# Designing a minibinder for a Cyanophyceae protein tyrosine phosphatase

Target, a protein tyrosine phosphatase from Cyanophyceae: MQKILFLCTGNYYRSRFSEYLFNDLASKKGIKWQADSRGLNVDPKSGNVGAISSEVLKTLASLGLQIDSVSLREPMQVKQTDLENATEIIAVDEVAHRPLMQSKFPEWVDKVEYWGVKDLDEHPDQPPLLQLQNNIHLLLEKLD

Starting binder: QRNLSREERIREYNRRILQLYEQYFGNQNLSPEEYQRRYQQYRREMQRYRRELGLEGEPGLFQI

Structure prediction before any mutation:
């Protein structure tokens, strides 16, 4: 079982969606990869409601995933051991995440694959979850 | 507002953006044309929030 680690800033929205969608699709396709996710700068004072974005849960449900929201974990800050244990590491927004990687994990900055999926305040052309859905399908085609 | 630290202003901005995004895009059955029209309105409101919170020109403010 190969491990992929999705990173975003808060581990509340983009990386959580990526983890759950990847795992569902990989399981259905018989692809021997399992995803986890972490945040590069998790803020306990964020004001975010609940352990995960309600938009993520609603979107996953519309795609046919059944997620038990009562048992969902809180956002988690990435540690070096998380990076070491991953076969592949994807940070969803290079512009935001490469500087955070350089600051917190400088030896890892060039060992991460970077995407271009902006957070909600900078999204130009498509909703972030739709971009992630497309990227995850392409990723799974490569991993097959 | 007023006596908020920069970090507190960023957190307030993030809270406002979550609400604003749900307001404009919570229904995901938008044509590309409808999405672009709503995106322009959404962007104008987002820029207003940045001005009100003293965060104009700040990259990477949103952190979810």
């Amino acid at each position: 079982m190969q491990k992929i680690l999705f990173l975003c800033t808060g581990n509340y929205y983009r990386s959580r969606f990526s983890e759950y969608l990847f795992n569902d699709l990989a399981s259905k396709k018989g692809i021997k990869w399992q995803a986890d996710s972490r945040g590069l700068n998790v803020d306990p004072k964020s004001g975010n409601v609940g352990a995960i974005s309600s938009e993520v849960l609603k979107t996953l449900a519309s795609l046919g995933l059944q997620i038990d929201s009562v048992s969902l974990r809180e956002p988690m800050q990435v540690k070096q051991t998380d990076l070491e244990n991953a076969t592949e590491i994807i940070a969803v927004d290079e512009v935001a995440h490469r500087p955070l990687m350089q600051s917190k994990f400088p030896e890892w900055v060039d060992k991460v694959e970077y995407w271009g999926v902006k957070d909600l305040d900078e999204h130009p052309d498509q909703p972030p979850l739709l971009q992630l859905q497309n990227n995850i399908h392409l990723l799974l085609e490569k991993l097959d | 507002q007023r006596n908020l630290s920069r970090e507190e202003r960023i957190r307030e901005y993030n809270r406002r953006i979550l609400q604003l995004y749900e307001q404009y895009f919570g229904n995901q059955n938008l044509s590309p044309e409808e999405y672009q029209r709503r995106y322009q309105q959404y962007r104008r409101e987002m820029q207003r929030y940045r001005r009100e919170l003293g965060l104009e020109g700040e990259p990477g403010l949103f952190q979810i």

All structures and effects described here are a structural model's predictions, plausible but unchecked by experiment.

## Step 1: Y35S

Problem: What happens when Y35, in the binder's second helix, shrinks to serine?

Solution: The substitution is predicted to destabilize the complex. Y35 rests against target D125, Q126 and P127, whereas the serine variant has no reliable placement. Serine probably cannot replace the ring's broad surface. The starting design remains the running best.

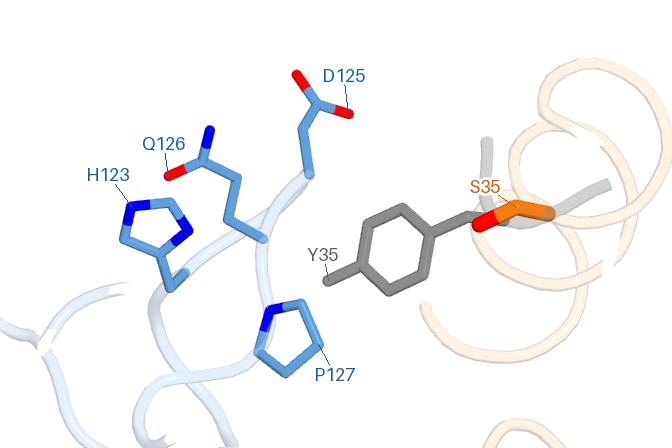
Y35S near target H123, D125, Q126 and P127, with the old side chain gray, the new one orange and target residues blue. The close-ups each come from a single predicted structure, whose polar contacts are dashed; some don't hold up in repeat predictions, and the text doesn't count them.

## Step 2: Q36N

Problem: Does shortening the neighbouring binder residue, Q36, to asparagine matter?

Solution: The modelled interface is essentially unchanged. Q36 only grazes target P124 and D125, and N36 makes no lasting contact, so there seems little to lose. The substitution is not kept.

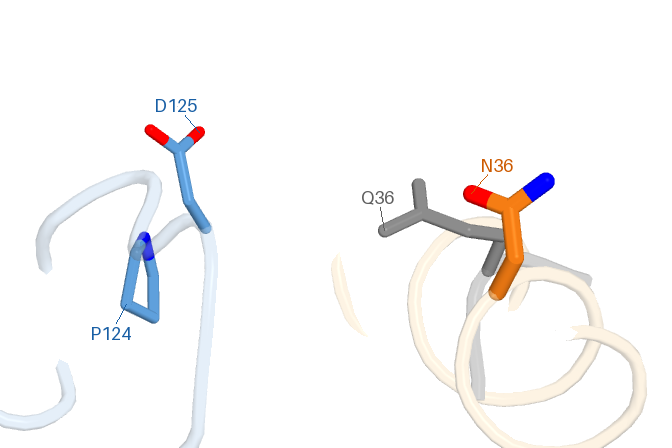
Q36N near target P124 and D125.

## Step 3: Y35N

Problem: Can asparagine, larger than serine, stand in for binder Y35?

Solution: The modelled interface deteriorates. The binding pose becomes uncertain, perhaps because a short amide cannot cover target D125 to P127 as tyrosine does.

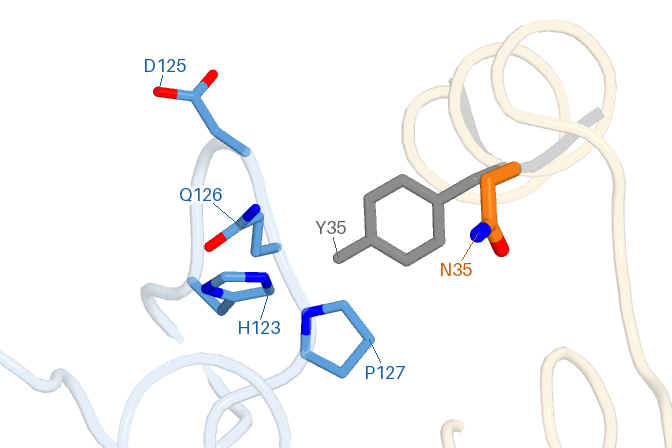
Y35N laid onto the earlier pose, near target H123, D125, Q126 and P127.

## Step 4: Y35I

Problem: How does hydrophobic isoleucine fare at binder position 35?

Solution: A less stable complex is predicted. The model no longer docks the binder convincingly, suggesting that hydrophobicity alone does not reproduce tyrosine's fit against target D125 to P127.

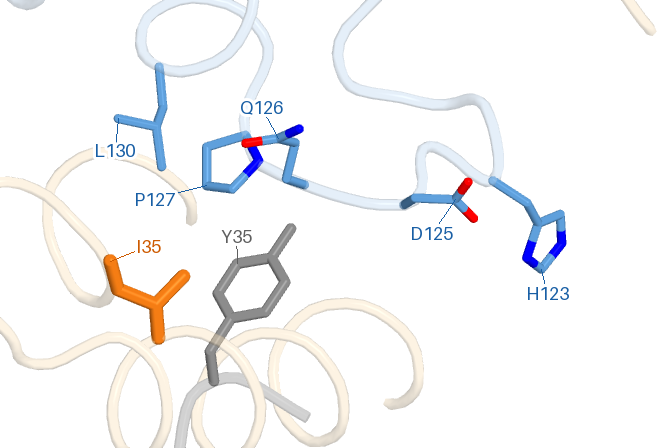
Y35I near target H123, D125, Q126, P127 and L130.

## Step 5: Y35V

Problem: What about the more compact valine in place of binder Y35?

Solution: This is also predicted to destabilize the complex, and no clear pose emerges. Valine has less reach toward target P127 than tyrosine, and its branching is generally unfavorable in helices.

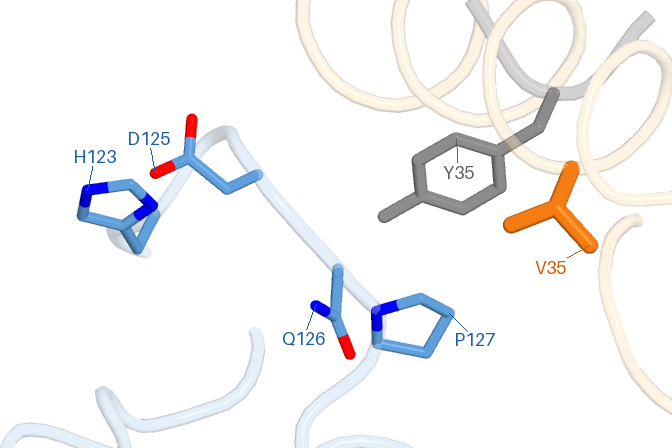
Y35V near target H123, D125, Q126 and P127.

## Step 6: Y35R

Problem: Does long, positively charged arginine suit binder position 35?

Solution: The modelled interface deteriorates. Arginine could in principle pair with target D125, but the binder's placement turns doubtful. Length and charge apparently do not compensate for a rigid ring.

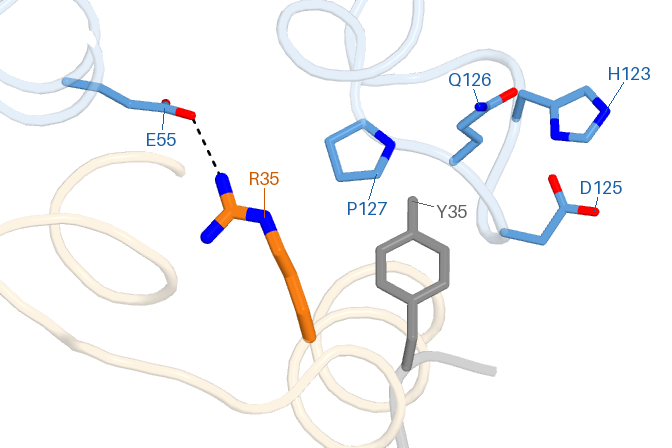
Y35R near target E55, H123, D125, Q126 and P127.

## Step 7: L18A

Problem: What follows from trimming L18, in the binder's first helix, to alanine?

Solution: The trim is predicted to destabilize the complex. L18 merely brushes target N48 and L120, yet the alanine variant finds no dependable pose. Such light contacts do not readily explain the loss.

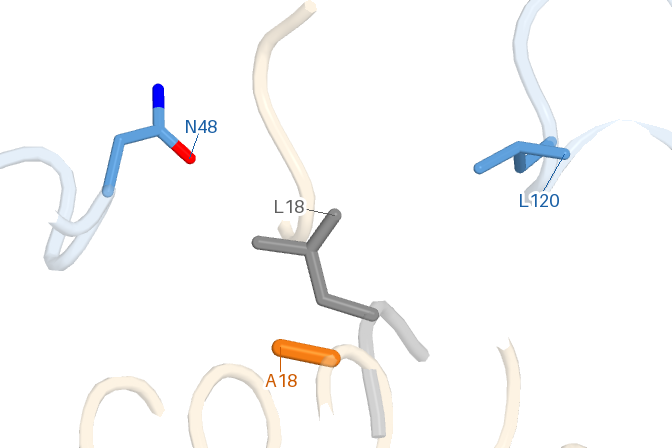
L18A near target N48 and L120.

## Step 8: Y35D

Problem: How does a negative charge do in place of binder Y35?

Solution: With aspartate, the modelled interface deteriorates and the docking is unresolved. Repulsion from target D125 may contribute, but the missing ring is the simpler inference, since neutral and positive replacements also lose ground.

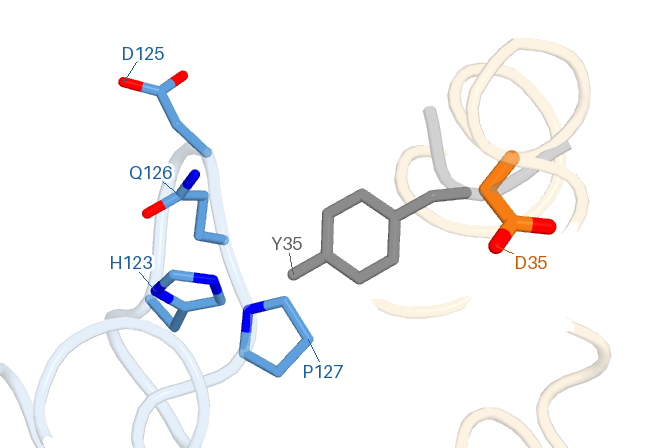
Y35D laid onto the earlier pose, near target H123, D125, Q126 and P127.

## Step 9: Y42W

Problem: What does a larger aromatic do at Y42, in the binder's second helix?

Solution: Tryptophan is predicted to destabilize the complex. Y42 hydrogen-bonds to the backbone of target L120, while the variant has no trustworthy pose. Tryptophan lacks the hydroxyl, and its bulk may also fit poorly.

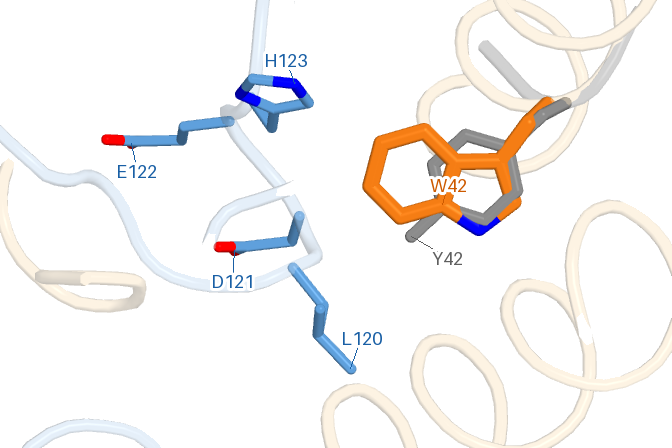
Y42W laid onto the earlier pose, near target L120, D121, E122 and H123.

## Step 10: Y35L

Problem: Can helix-friendly leucine take over from binder Y35?

Solution: The modelled interface deteriorates, again without a settled pose. Because leucine suits helices, the recurring loss here more likely reflects tyrosine's flat face against target D125 to P127 than helix stability.

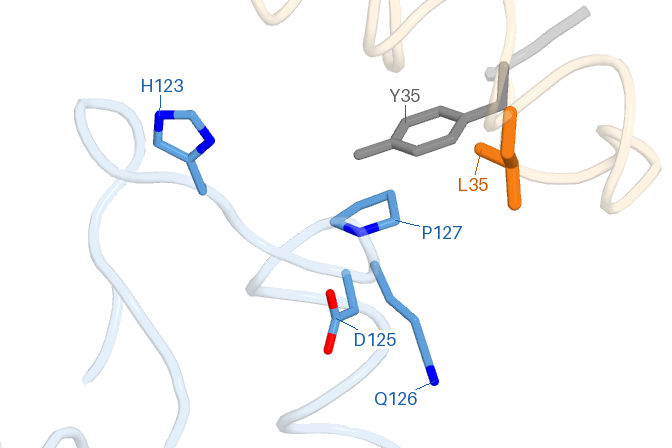
Y35L near target H123, D125, Q126 and P127.

## Step 11: Y13K

Problem: What is the effect of lysine at Y13, in the binder's first helix?

Solution: The prediction is a destabilized complex. Binder Y13 hydrogen-bonds to target D121. Lysine might seem a natural partner for that acid, but the pose becomes unreliable, possibly because a flexible chain positions its polar tip less precisely.

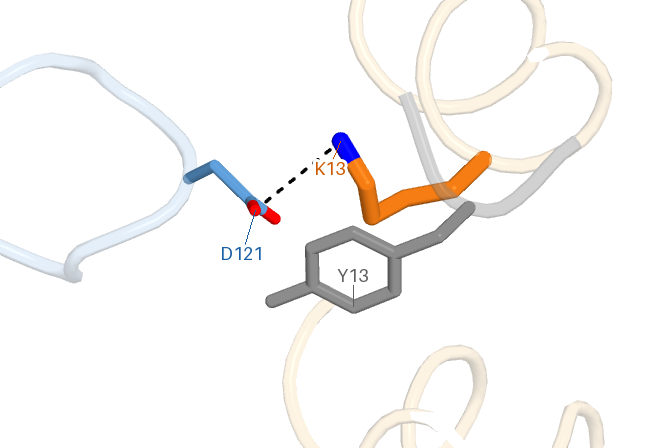
Y13K near target D121.

## Step 12: R11E

Problem: What happens on reversing the charge of R11, in the binder's first helix?

Solution: The modelled interface deteriorates. R11 forms a salt bridge with target D43 and leans on target K45, while the glutamate variant cannot be placed with confidence. An acid presumably turns attraction to D43 into repulsion.

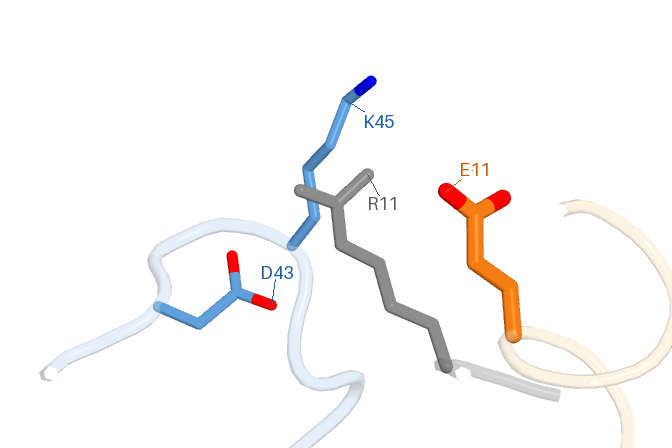
R11E near target D43 and K45.

## Step 13: R11D

Problem: Does the shorter acid, aspartate, behave differently at binder position 11?

Solution: It too is predicted to destabilize the complex, leaving the pose in doubt. Neither acid can maintain the salt bridge to target D43, the likely common cause.

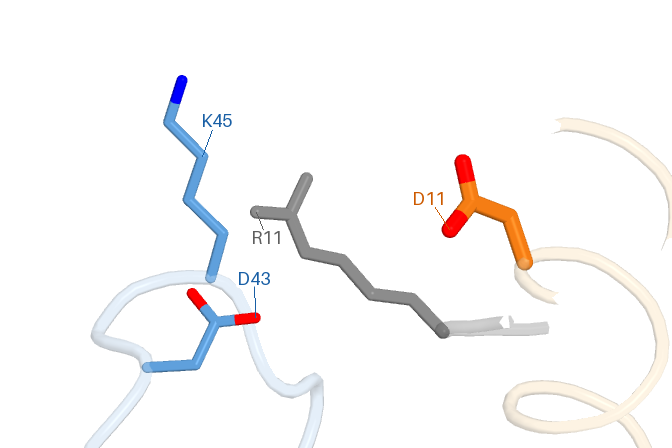
R11D near target D43 and K45.

## Step 14: R15E

Problem: How does charge reversal play out one helical turn along, at binder R15?

Solution: Here the modelled interface deteriorates. R15 has no persistent target contact, yet the glutamate variant lacks a convincing pose. The contacts leave this unexplained.

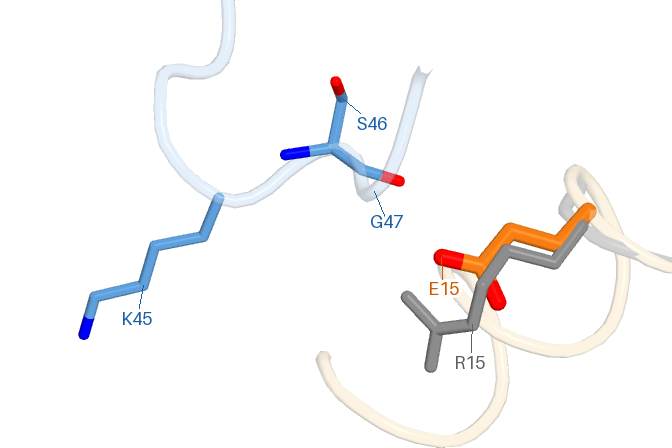
R15E laid onto the earlier pose, near target K45, S46 and G47.

## Step 15: Y21F

Problem: Does Y21, in the binder's first helix, need its hydroxyl?

Solution: Predicted stability stays about level. Y21 lies against target E55 and L120, and F21 against L120 and P128. Binder Y35 and Q36 gain hydrogen bonds to the backbones of target H123 and P124, respectively, but binder E22 comes close to the like-charged target E55. These changes may offset one another. The starting design is still the running best.

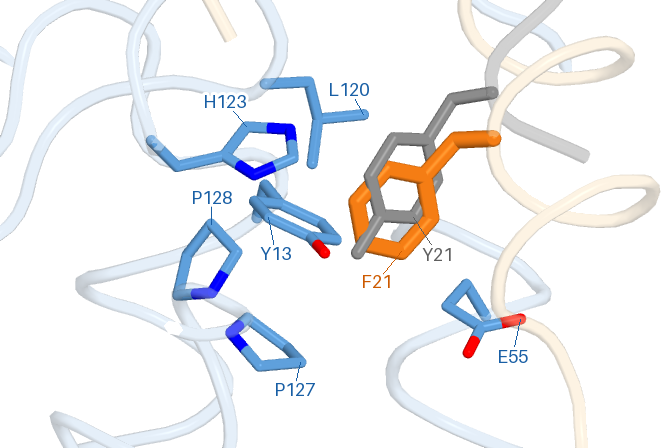
Y21F near target Y13, E55, L120, H123, P127 and P128.

## Step 16: Y39L

Problem: What does leucine do in place of Y39, in the binder's second helix?

Solution: The modelled interface holds roughly steady. Y39 packs against target H123 and P124 and hydrogen-bonds to the H123 backbone, while L39 only skims both. Binder R43 picks up a hydrogen bond to that backbone, and binder I64 gains a backbone-to-backbone bond with target Y12, which may compensate. The substitution is not carried forward.

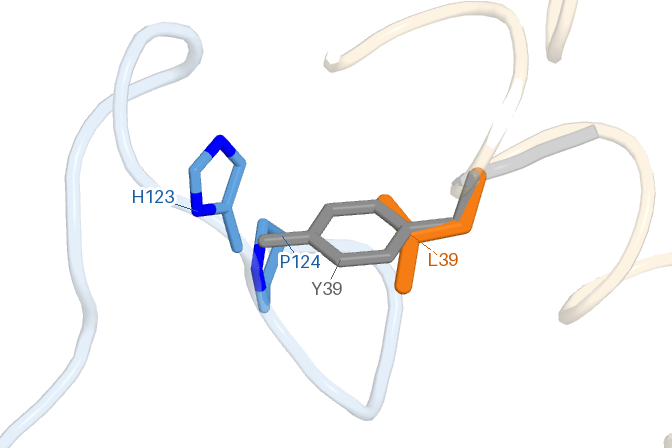
Y39L near target H123 and P124.

## Step 17: I64Y

Problem: How does tyrosine fare in place of I64, at the end of the binder's C-terminal loop?

Solution: The modelled interface improves. I64 packs against target Y12, Y13 and L120, and its backbone hydrogen-bonds to target D119. Y64 keeps these contacts, reaches target N48 and adds a backbone-to-backbone hydrogen bond with target G10. The larger ring probably fills this partly aromatic site better.

Elsewhere, binder Y42 settles against target D121, and binder R50 forms a salt bridge with target E122. In exchange, binder Y21, E22 and Q63 lose their respective contacts with target E55, K58 and T9, and binder R11 sits near the like-charged target K45. The I64Y design becomes the running best.

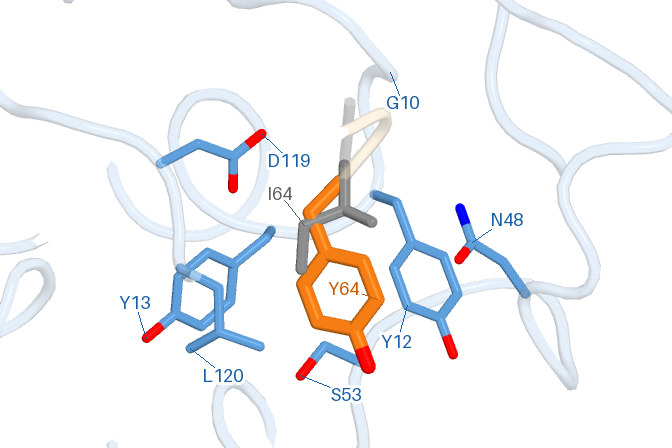
I64Y near target G10, Y12, Y13, N48, S53, D119 and L120.

## Step 18: L18D

Problem: With Y64 in place, what does aspartate do at binder position 18?

Solution: It is predicted to stabilize the complex greatly. L18 has no steady target contact in the running best, whereas D18 hydrogen-bonds to target S54, and the pose shifts. Binder I10 now packs against target G47, and binder N14 hydrogen-bonds to the G47 backbone and touches target V49. Binder R11 gives up its salt bridge with target D43 and leaves target K45, ending that like-charge encounter.

Aspartate may anchor the new arrangement through a hydrogen bond that neither leucine nor alanine can offer, although alanine was tried only in the starting design. L18D joins I64Y in the running best.

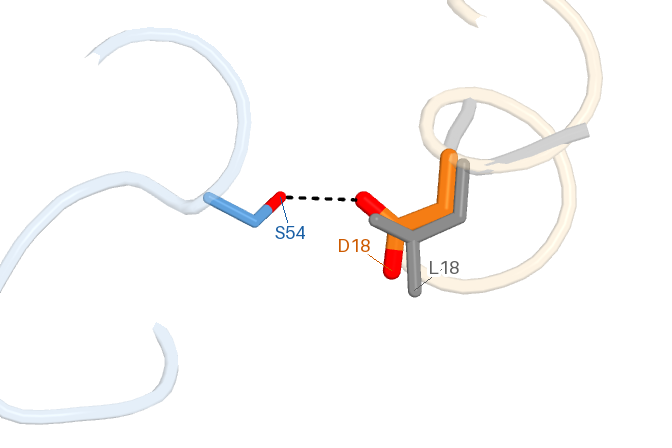
L18D near target S54, with the old binder laid onto the new pose.

## Step 19: Y39L

Problem: What does leucine at binder position 39 do in the design carrying D18 and Y64?

Solution: The modelled interface deteriorates sharply. Y39 now packs against target L120, P124, Q126, P127 and P128 and hydrogen-bonds to the P124 backbone. With leucine, no credible pose remains. The substitution was neutral in step 16, so the shifted pose appears to depend much more on this ring. Y39 stays.

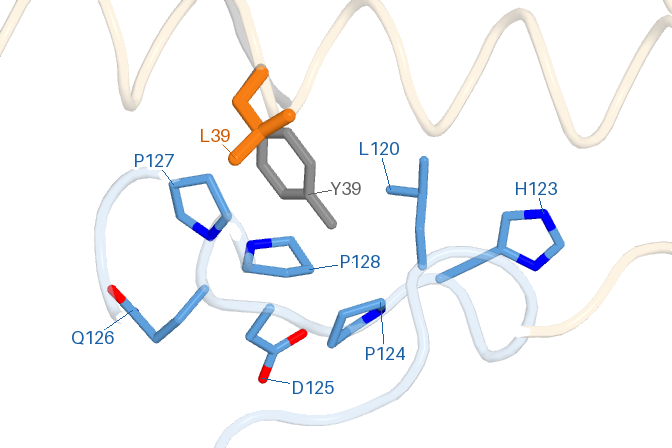
Y39L laid onto the earlier pose, near target L120 and H123 through P128.

## The final design

The best design overall carries L18D and I64Y. Its interface is confidently modelled and predicted to be far better than the starting one.

Final binder: QRNLSREERIREYNRRIDQLYEQYFGNQNLSPEEYQRRYQQYRREMQRYRRELGLEGEPGLFQY

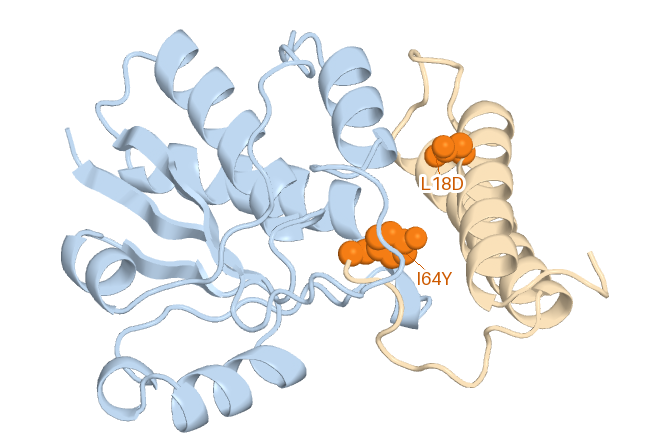
The final complex, with the target pale blue, the binder pale orange and the side chains that differ from the start shown as orange spheres.

## What the target wants from a binder

The predictions favor a large aromatic at the binder's C terminus. Y64 packs against target Y12, Y13, L120 and D121, while its backbone hydrogen-bonds to target R14 and D119. Binder L61, F62 and Q63 secure the adjoining loop around target D43 and G47.

Along the first helix, they favor a short hydrogen-bond acceptor, D18, facing target S54. Binder N14 bonds to the target G47 backbone, binder Y21 bonds to target T59, and binder E22 pairs with target K58.

Along the second helix, they favor tyrosines against the target's proline-rich stretch: binder Y35 on P127 and L130, and binder Y39 across P124 to P128. Binder Y42 hydrogen-bonds to target E55, while binder R43 and R50 form salt bridges with target D125 and D121, respectively.

In the starting design, the predictions argue against non-aromatic residues at binder position 35, tryptophan at 42, lysine at 13, alanine at 18, and the acids tried at 11 and 15. None of these was retested in the final pose, where R11 no longer pairs with target D43. Leucine at binder position 39 is tolerated at the start but strongly disfavored in the final design, so a substitution needs judging afresh whenever the pose moves.